# Designing a nanobody against a bacterial DUF503 protein

The target is a bacterial DUF503 domain-containing protein, and the binder is a nanobody.

Target sequence: MKLGTLRIVLQIPQSRSLKTKRQVVKSLKDKLKNRFNISVAEVDDNDLWQRATLGVAIVANEQVFIDQVLESVENYIASNPEVIIVDCEKAFY

Starting nanobody: QVQLVESGGGLVQVGGSLRLSCVVSGSVENIYSMGWYRQAPGKRREMVADIFSEGDAIYAGSVKGRFTISRDNAKKTSYLQMNNVKPEDTGVYYCRLLSRGGYWGQGTQVTVSS

Predicted starting complex, target first:
């Protein structure tokens, strides 16, 4: 059993309120959950209007597969025009 | 049991077009995405395009507007239409299937000549 995590810090430059930030984050989380078998949550910066930190987790048998999924998650987020990835930290356990 | 077979690679002139195909054989359930990656000599393999179960697609910035990924679910096939190719598009192109596991094809060479 292997565990992989991804911690992603996002800027949301068009957001002008907590409500707008939360709508962008919710939409992104929903899209990720519909396309990947992962756990995803906002784990930091919850009160900031233009910044969100997402945590992603996946359990599988092989680290190579976990790495492929997390890479695809990062690519999917990077392609979203409403967000900019500021930092991305991947870890395996 | 699950096999991915790429075809359509070869030599193409700068500004030309090429279409890659990837056929999936075997029993595959819960496909999350089908994608194309490429690797140039001495470089890391990079995502070129990926199409998801919801029908949406993403592209590397270097190919956006020039390449189009599509899939035919009935034929279990993904396609990469490469238009207006550039020398930097040269490399080995790999089909990737993401489901309960990650599956790769053997790769097909694309060479862009001037």
């Amino acid at each position: 059993m292997k565990l992989g995590t991804l911690r992603i810090v996002l800027q949301i430059p068009q957001s002008r309120s907590l409500k707008t930030k939360r709508q962008v984050v919710k939409s992104l989380k929903d899209k990720l959950k519909n396309r990947f078998n992962i756990s995803v949550a906002e784990v930091d910066d919850n009160d900031l209007w233009q910044r969100a930190t997402l945590g992603v987790a996946i359990v599988a048998n092989e680290q190579v597969f976990i790495d492929q999924v997390l890479e695809s998650v990062e690519n999917y987020i990077a392609s979203n025009p409403e967000v900019i990835i500021v930092d991305c930290e991947k870890a395996f356990y | 049991q699950v096999q991915l077979v790429e075809s359509g690679g070869g030599l193409v002139q700068v500004g030309g077009s090429l279409r890659l195909s990837c056929v999936v054989s075997g029993s595959v359930e819960n496909i999350y995405s089908m994608g194309w990656y490429r690797q140039a000599p001495g470089k890391r393999r990079e995502m070129v395009a990926d199409i998801f179960s919801e029908g949406d697609a993403i592209y590397a910035g270097s190919v956006k507007g020039r390449f189009t990924i599509s899939r035919d679910n009935a034929k279990k096939t993904s396609y990469l239409q490469m238009n207006n190719v550039k020398p930097e598009d040269t490399g080995v192109y790999y089909c990737r299937l993401l489901s309960r596991g990650g599956y790769w094809g053997q790769g097909t060479q694309v060479t862009v000549s001037s």

The site is mostly helical, comprising target residues N34, R35, F65, Q68, V69, S72, N75, Y76 and S79, with F36 and N37 in a loop. Numbering runs sequentially along each chain rather than following an antibody scheme. All structures and outcomes here are computed, and none has been measured in a laboratory.

Every change is made in the nanobody. Each mutant is built from and compared with the template, meaning the best design so far.

## I58S + S99L

Binder I58, in CDR2, rests against target N75, Y76 and S79, while S99, in CDR3, grazes target F65. What happens when the first shrinks and the second grows?

Result: Computed binding falls sharply, and the mutant has no reliable docked position. Serine may leave too little nonpolar surface against Y76, but either change could be responsible.

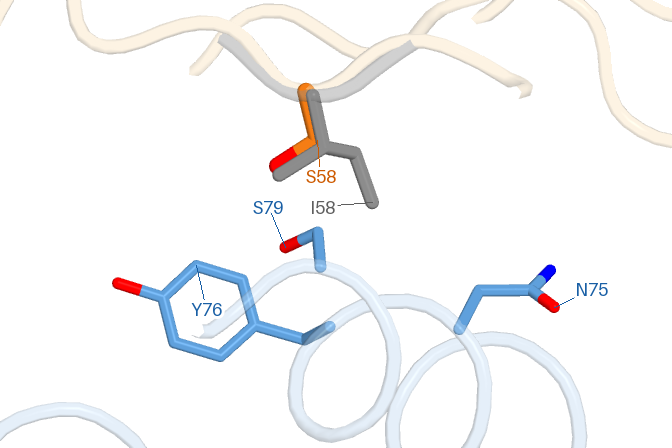
I58S is overlaid on the template's pose near target N75, Y76 and S79, with the old side chain gray, the new one orange and target residues blue. Here and below, any dashes link polar atoms that lie close in one sampled model; a bond that most other predictions lack is treated as absent in the text.

## F52W

Binder F52, in CDR2, lies against target R35, F36 and Y76. How does a larger aromatic side chain fare here?

Result: The change is predicted to diminish binding greatly. W52 meets the same three residues, but binder E54 loses its packing against target R35. The double ring may be too bulky to fit without disturbing its neighbours.

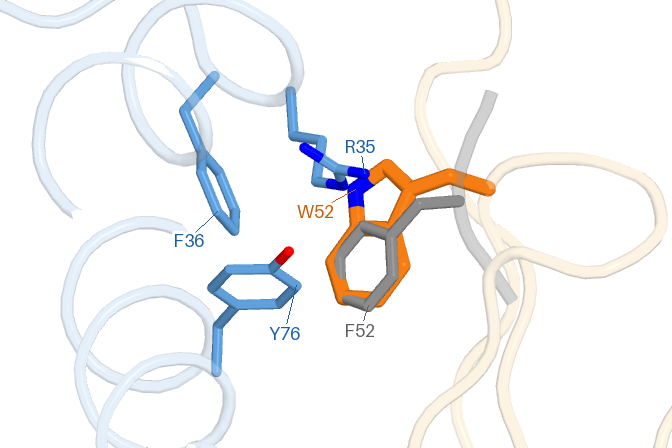
F52W is shown with target R35, F36 and Y76.

## I58L + L98R

Binder I58 contacts target N75, Y76 and S79, and L98, in CDR3, contacts target F65 and V69. What follows from reshaping one and charging the other?

Result: Computed binding goes far down, with no dependable placement on the target. Arginine plausibly suits the nonpolar patch poorly, though leucine's different branching at 58 could also contribute.

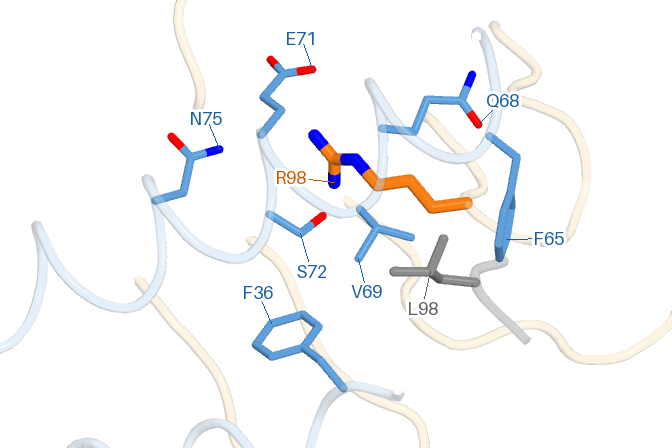
L98R is shown with nearby target residues, including F36, F65, V69 and S72.

## F52Q + L98W

Binder F52 touches target R35, F36 and Y76, and L98 touches target F65 and V69. What if one gives up a ring and the other gains two?

Result: This pair is predicted to diminish binding severely, and how the mutant would sit is uncertain. Glutamine removes an aromatic surface and tryptophan may crowd the interface; their effects cannot be separated.

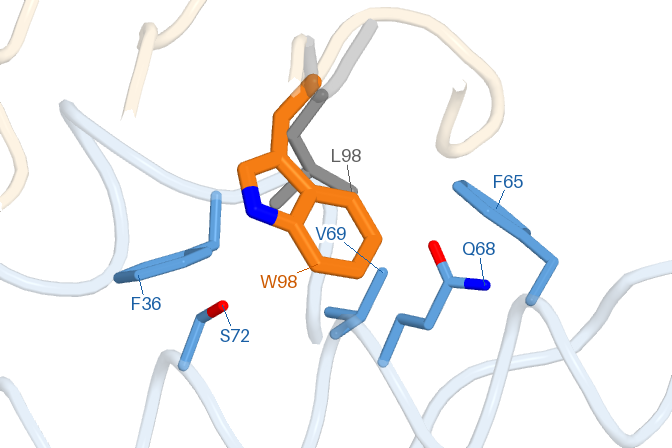
L98W is overlaid on the template's pose among target F36, F65, Q68, V69 and S72.

## I58T

Binder I58 spans target N75, Y76 and S79. How does threonine compare, branched in the same place but smaller and polar?

Result: Computed binding drops steeply. T58 still reaches Y76 and S79 but loses N75. This lone change suggests that isoleucine's nonpolar bulk and shape matter, consistent with the serine and leucine mutants.

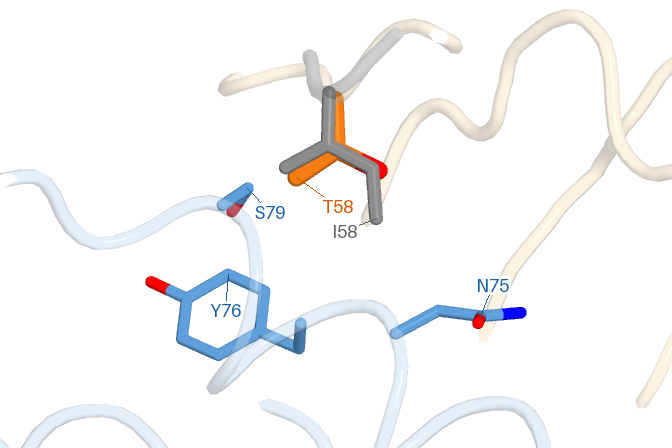
I58T is shown beside target N75, Y76 and S79.

## R100E + G101R

Binder R100 and G101, both in CDR3, only brush target F65. What comes of moving the arginine along by one position and putting an acid in its place?

Result: The pair is predicted to boost binding, and this mutant becomes the template. E100 and R101 still only brush F65, so the contacts do not explain the gain. Altered loop shape or charge is a possibility.

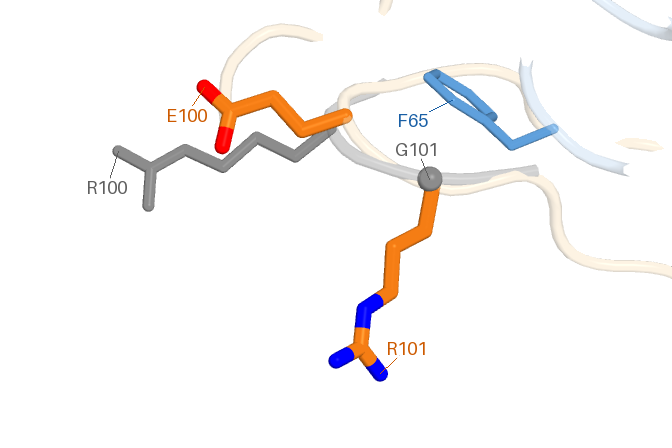
R100E + G101R is shown near target F65.

## Y32I + D56E

Binder Y32, in CDR1, leans on target N37. D56, in CDR2, forms a salt bridge with target R35 and a hydrogen bond to target Y76. What do an aliphatic side chain and a longer acid bring?

Result: Computed binding is essentially unchanged, so the template stays. I32 contacts F36 instead of N37. E56 keeps both polar links and also presses against Y76, while binder E54 gains a salt bridge to R35. The changes may each be neutral or may cancel.

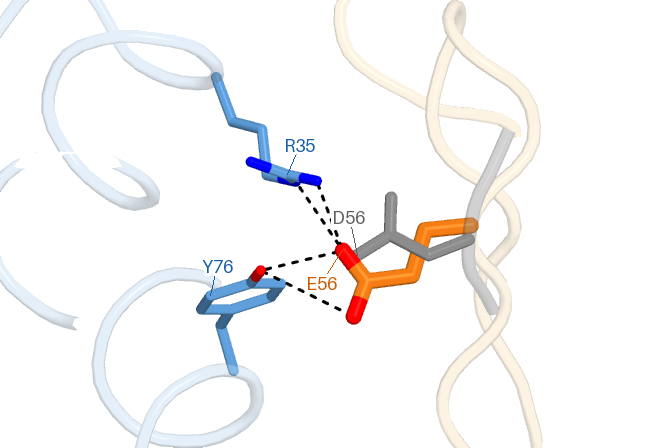
D56E is shown with target R35 and Y76.

## Y32W + D56Y

Binder Y32 contacts target N37, and D56 links target R35 and Y76. How do larger, aromatic residues at both positions fare?

Result: Computed binding goes down by a wide margin. W32 reaches target N37, F65 and V69. Y56 lies against Y76 but makes neither the salt bridge nor the hydrogen bond, and binder E54 trades its packing on R35 for a salt bridge. Losing the acid at 56 is a likely cause, though not tested alone.

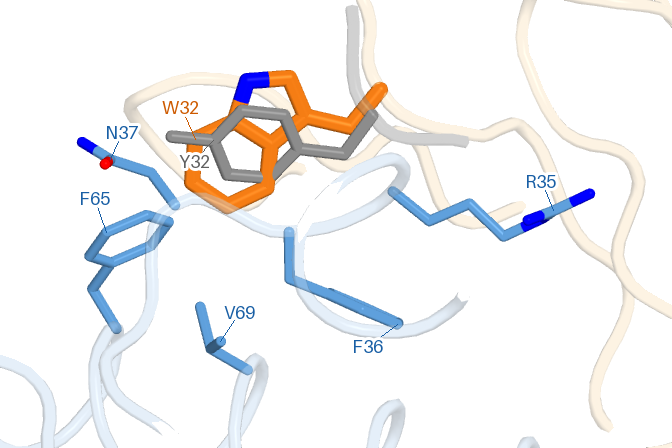
Y32W is shown with target R35, F36, N37, F65 and V69.

## S99A

Binder S99 makes only glancing contact with target F65. What does removing its hydroxyl do?

Result: Computed binding holds about level, and the change is not kept. A99 is just as marginal to the interface, suggesting that the hydroxyl contributes little.

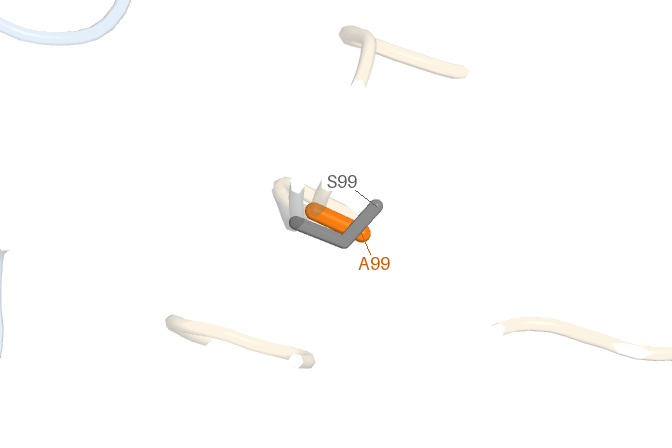
S99A is shown with no target residue close enough to draw.

## E54D

Binder E54, in CDR2, lies along target R35. What happens when the acid is one carbon shorter?

Result: Shortening it is predicted to diminish binding substantially. D54 forms a salt bridge with R35 but loses the packing. Glutamate's longer stem may matter more than an extra charge pair, which is often worth little when exposed to water.

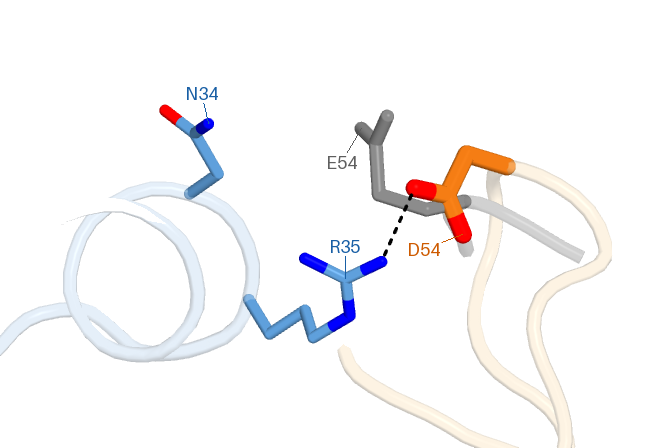
E54D is shown beside target N34 and R35.

## S53G + G102H

Binder S53, in CDR2, skims target N34, and G102, in CDR3, skims target F65 and Q68. What if one loses its side chain and the other gains a ring?

Result: Computed binding goes down, and the template stands. G53 has no consistent contact, while H102 meets target V64, F65 and Q68. Glycine may loosen CDR2 or histidine may fit awkwardly, but the contacts do not settle the cause.

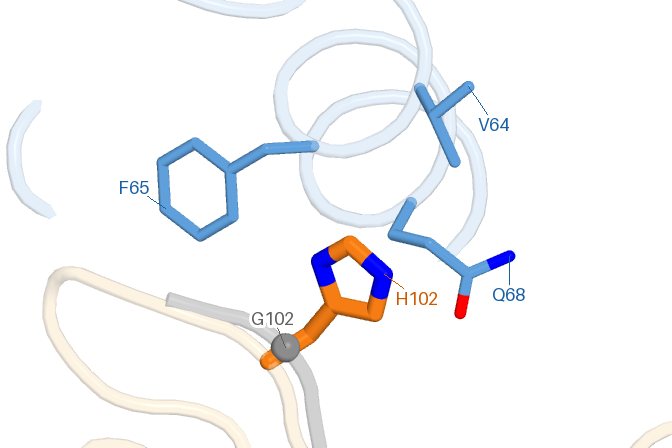
G102H is shown with target V64, F65 and Q68.

## F52M + D56N

Binder F52 sits against target R35, F36 and Y76, and D56 bonds with R35 and Y76. How do a flexible nonpolar chain and a neutral amide compare?

Result: A large fall in computed binding follows, and no trustworthy arrangement of the complex emerges. Methionine lacks the flat ring and asparagine cannot form a salt bridge, so both changes are suspects.

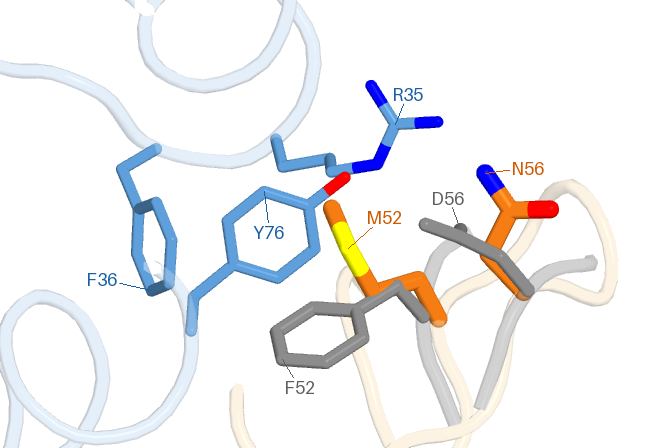
F52M + D56N is overlaid on the template's pose beside target R35, F36 and Y76.

## Y32I

Binder Y32 still rests on target N37. What does isoleucine do here when D56 is left alone?

Result: Computed binding goes up, and Y32I joins R100E + G101R in the template. I32 shifts the contact to target F36, probably a better partner for a nonpolar side chain. In hindsight, D56E seems to offset this gain in the earlier pair.

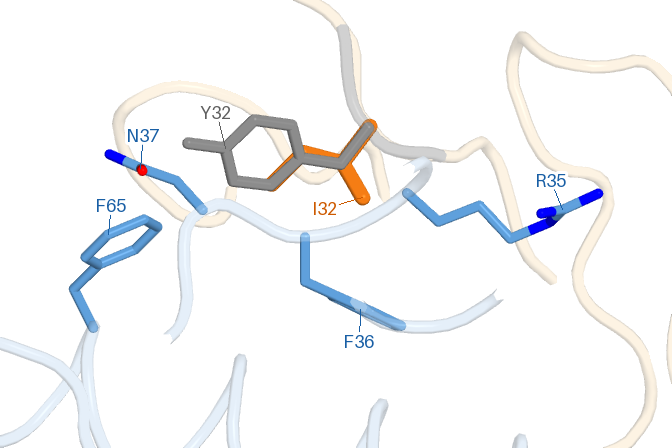
Y32I is shown with target R35, F36, N37 and F65.

## I32W + G102A

Binder I32 contacts target F36, while G102 hardly reaches target F65 and Q68. What follows from enlarging both?

Result: Together they are predicted to boost binding, and both enter the template. W32 spans target F36, N37, F65 and V69, and A102 settles against F65. Binder L98 moves from F65 to F36, and framework W104 gains packing and a hydrogen bond with target Q68.

Fuller coverage of the nonpolar patch is a likely reason, although neither change can take sole credit. That W32 is accommodated here also points to D56Y as the liability in Y32W + D56Y.

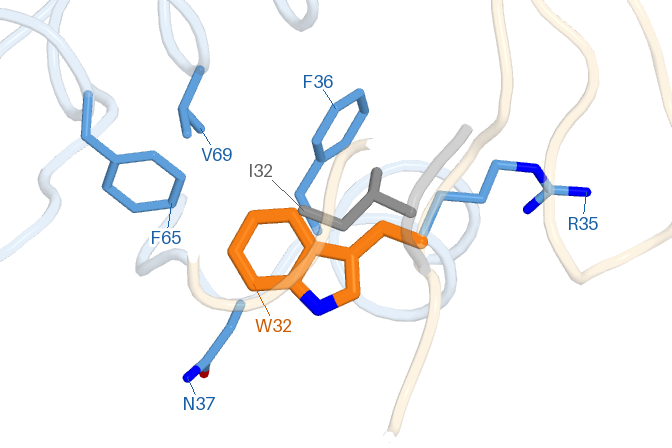
I32W is shown among target R35, F36, N37, F65 and V69.

## F52H + E54I

Binder F52 contacts target R35, F36 and Y76, and E54 now lies against target N34 and R35. What do a polar ring and a nonpolar branch do in their places?

Result: Computed binding goes down heavily. H52 touches R35 and hydrogen-bonds to its backbone but loses F36 and Y76. I54 keeps only R35, and binder W32 also loses F36. One new hydrogen bond apparently cannot replace so much packing.

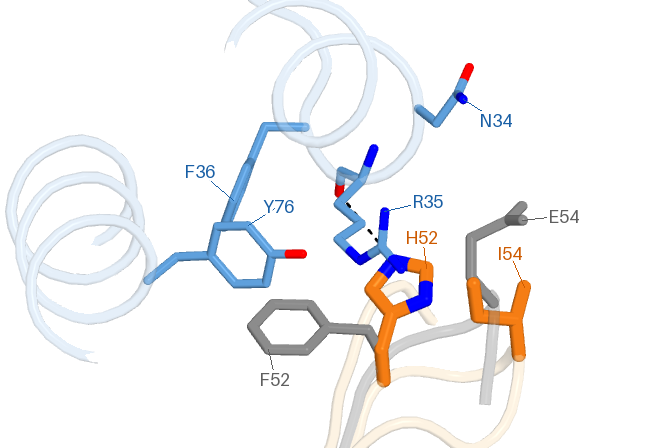
F52H + E54I is shown with target N34, R35, F36 and Y76.

## F52Y

Binder F52 is flanked by target R35, F36 and Y76. What does adding a hydroxyl to its ring do?

Result: Tyrosine is predicted to diminish binding, so F52 stays. Y52 keeps the same partners, leaving the loss unexplained by contacts alone. Taken with the other substitutions here, it suggests a space closely matched to phenylalanine's size and nonpolar ring.

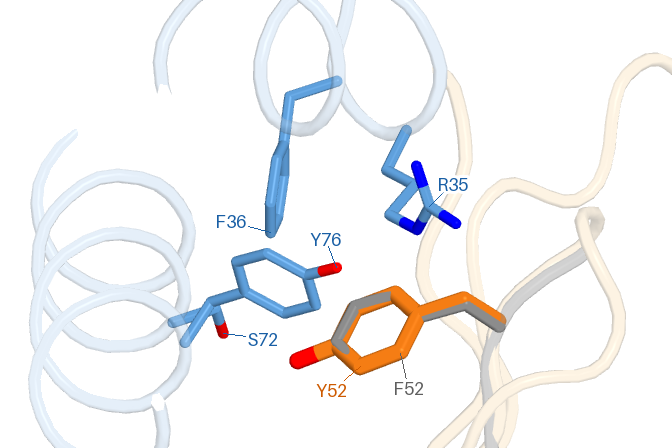
F52Y is shown with target R35, F36, S72 and Y76.

## What this target wants from a binder

The best design carries Y32W + R100E + G101R + G102A. Its computed binding is far above that of the starting nanobody, and its interface is modelled with confidence.

Final nanobody: QVQLVESGGGLVQVGGSLRLSCVVSGSVENIWSMGWYRQAPGKRREMVADIFSEGDAIYAGSVKGRFTISRDNAKKTSYLQMNNVKPEDTGVYYCRLLSERAYWGQGTQVTVSS

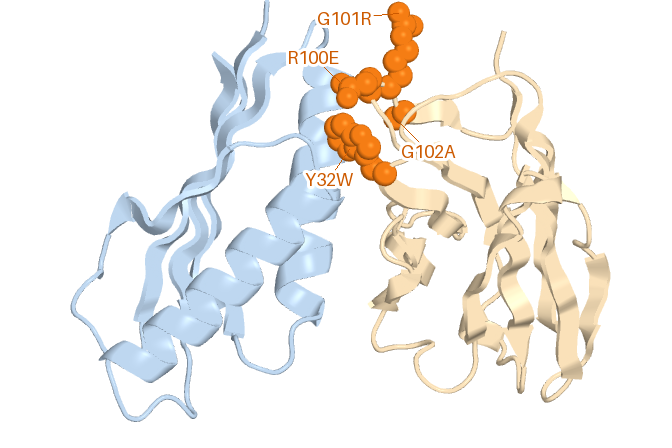
The final complex shows the target in pale blue and the binder in pale orange, with side chains that differ from the start as orange spheres.

The predictions favor keeping the binder's CDR2 core: phenylalanine at 52 against target R35, F36 and Y76, and isoleucine at 58 against target N75, Y76 and S79. Around target R35 they favor two acids, a glutamate at 54 long enough to lie along it and an aspartate at 56 that also bonds to Y76.

At the target's F36, F65 and V69 patch, they favor nonpolar coverage, with tryptophan at binder position 32 accompanied by a small alanine at 102 and the original leucine at 98. Binder E100 and R101 are favored as a pair, for unclear reasons. Binder M47, R96 and W104 complete the interface at target N75, S72 and Q68 respectively, though none is varied here.

The predictions argue against larger or more polar rings at binder position 52, a smaller polar residue at 58 and a shorter acid at 54. On the weaker evidence of paired changes, they also discourage removing the charge at 56 or putting a charged or bulky residue at 98.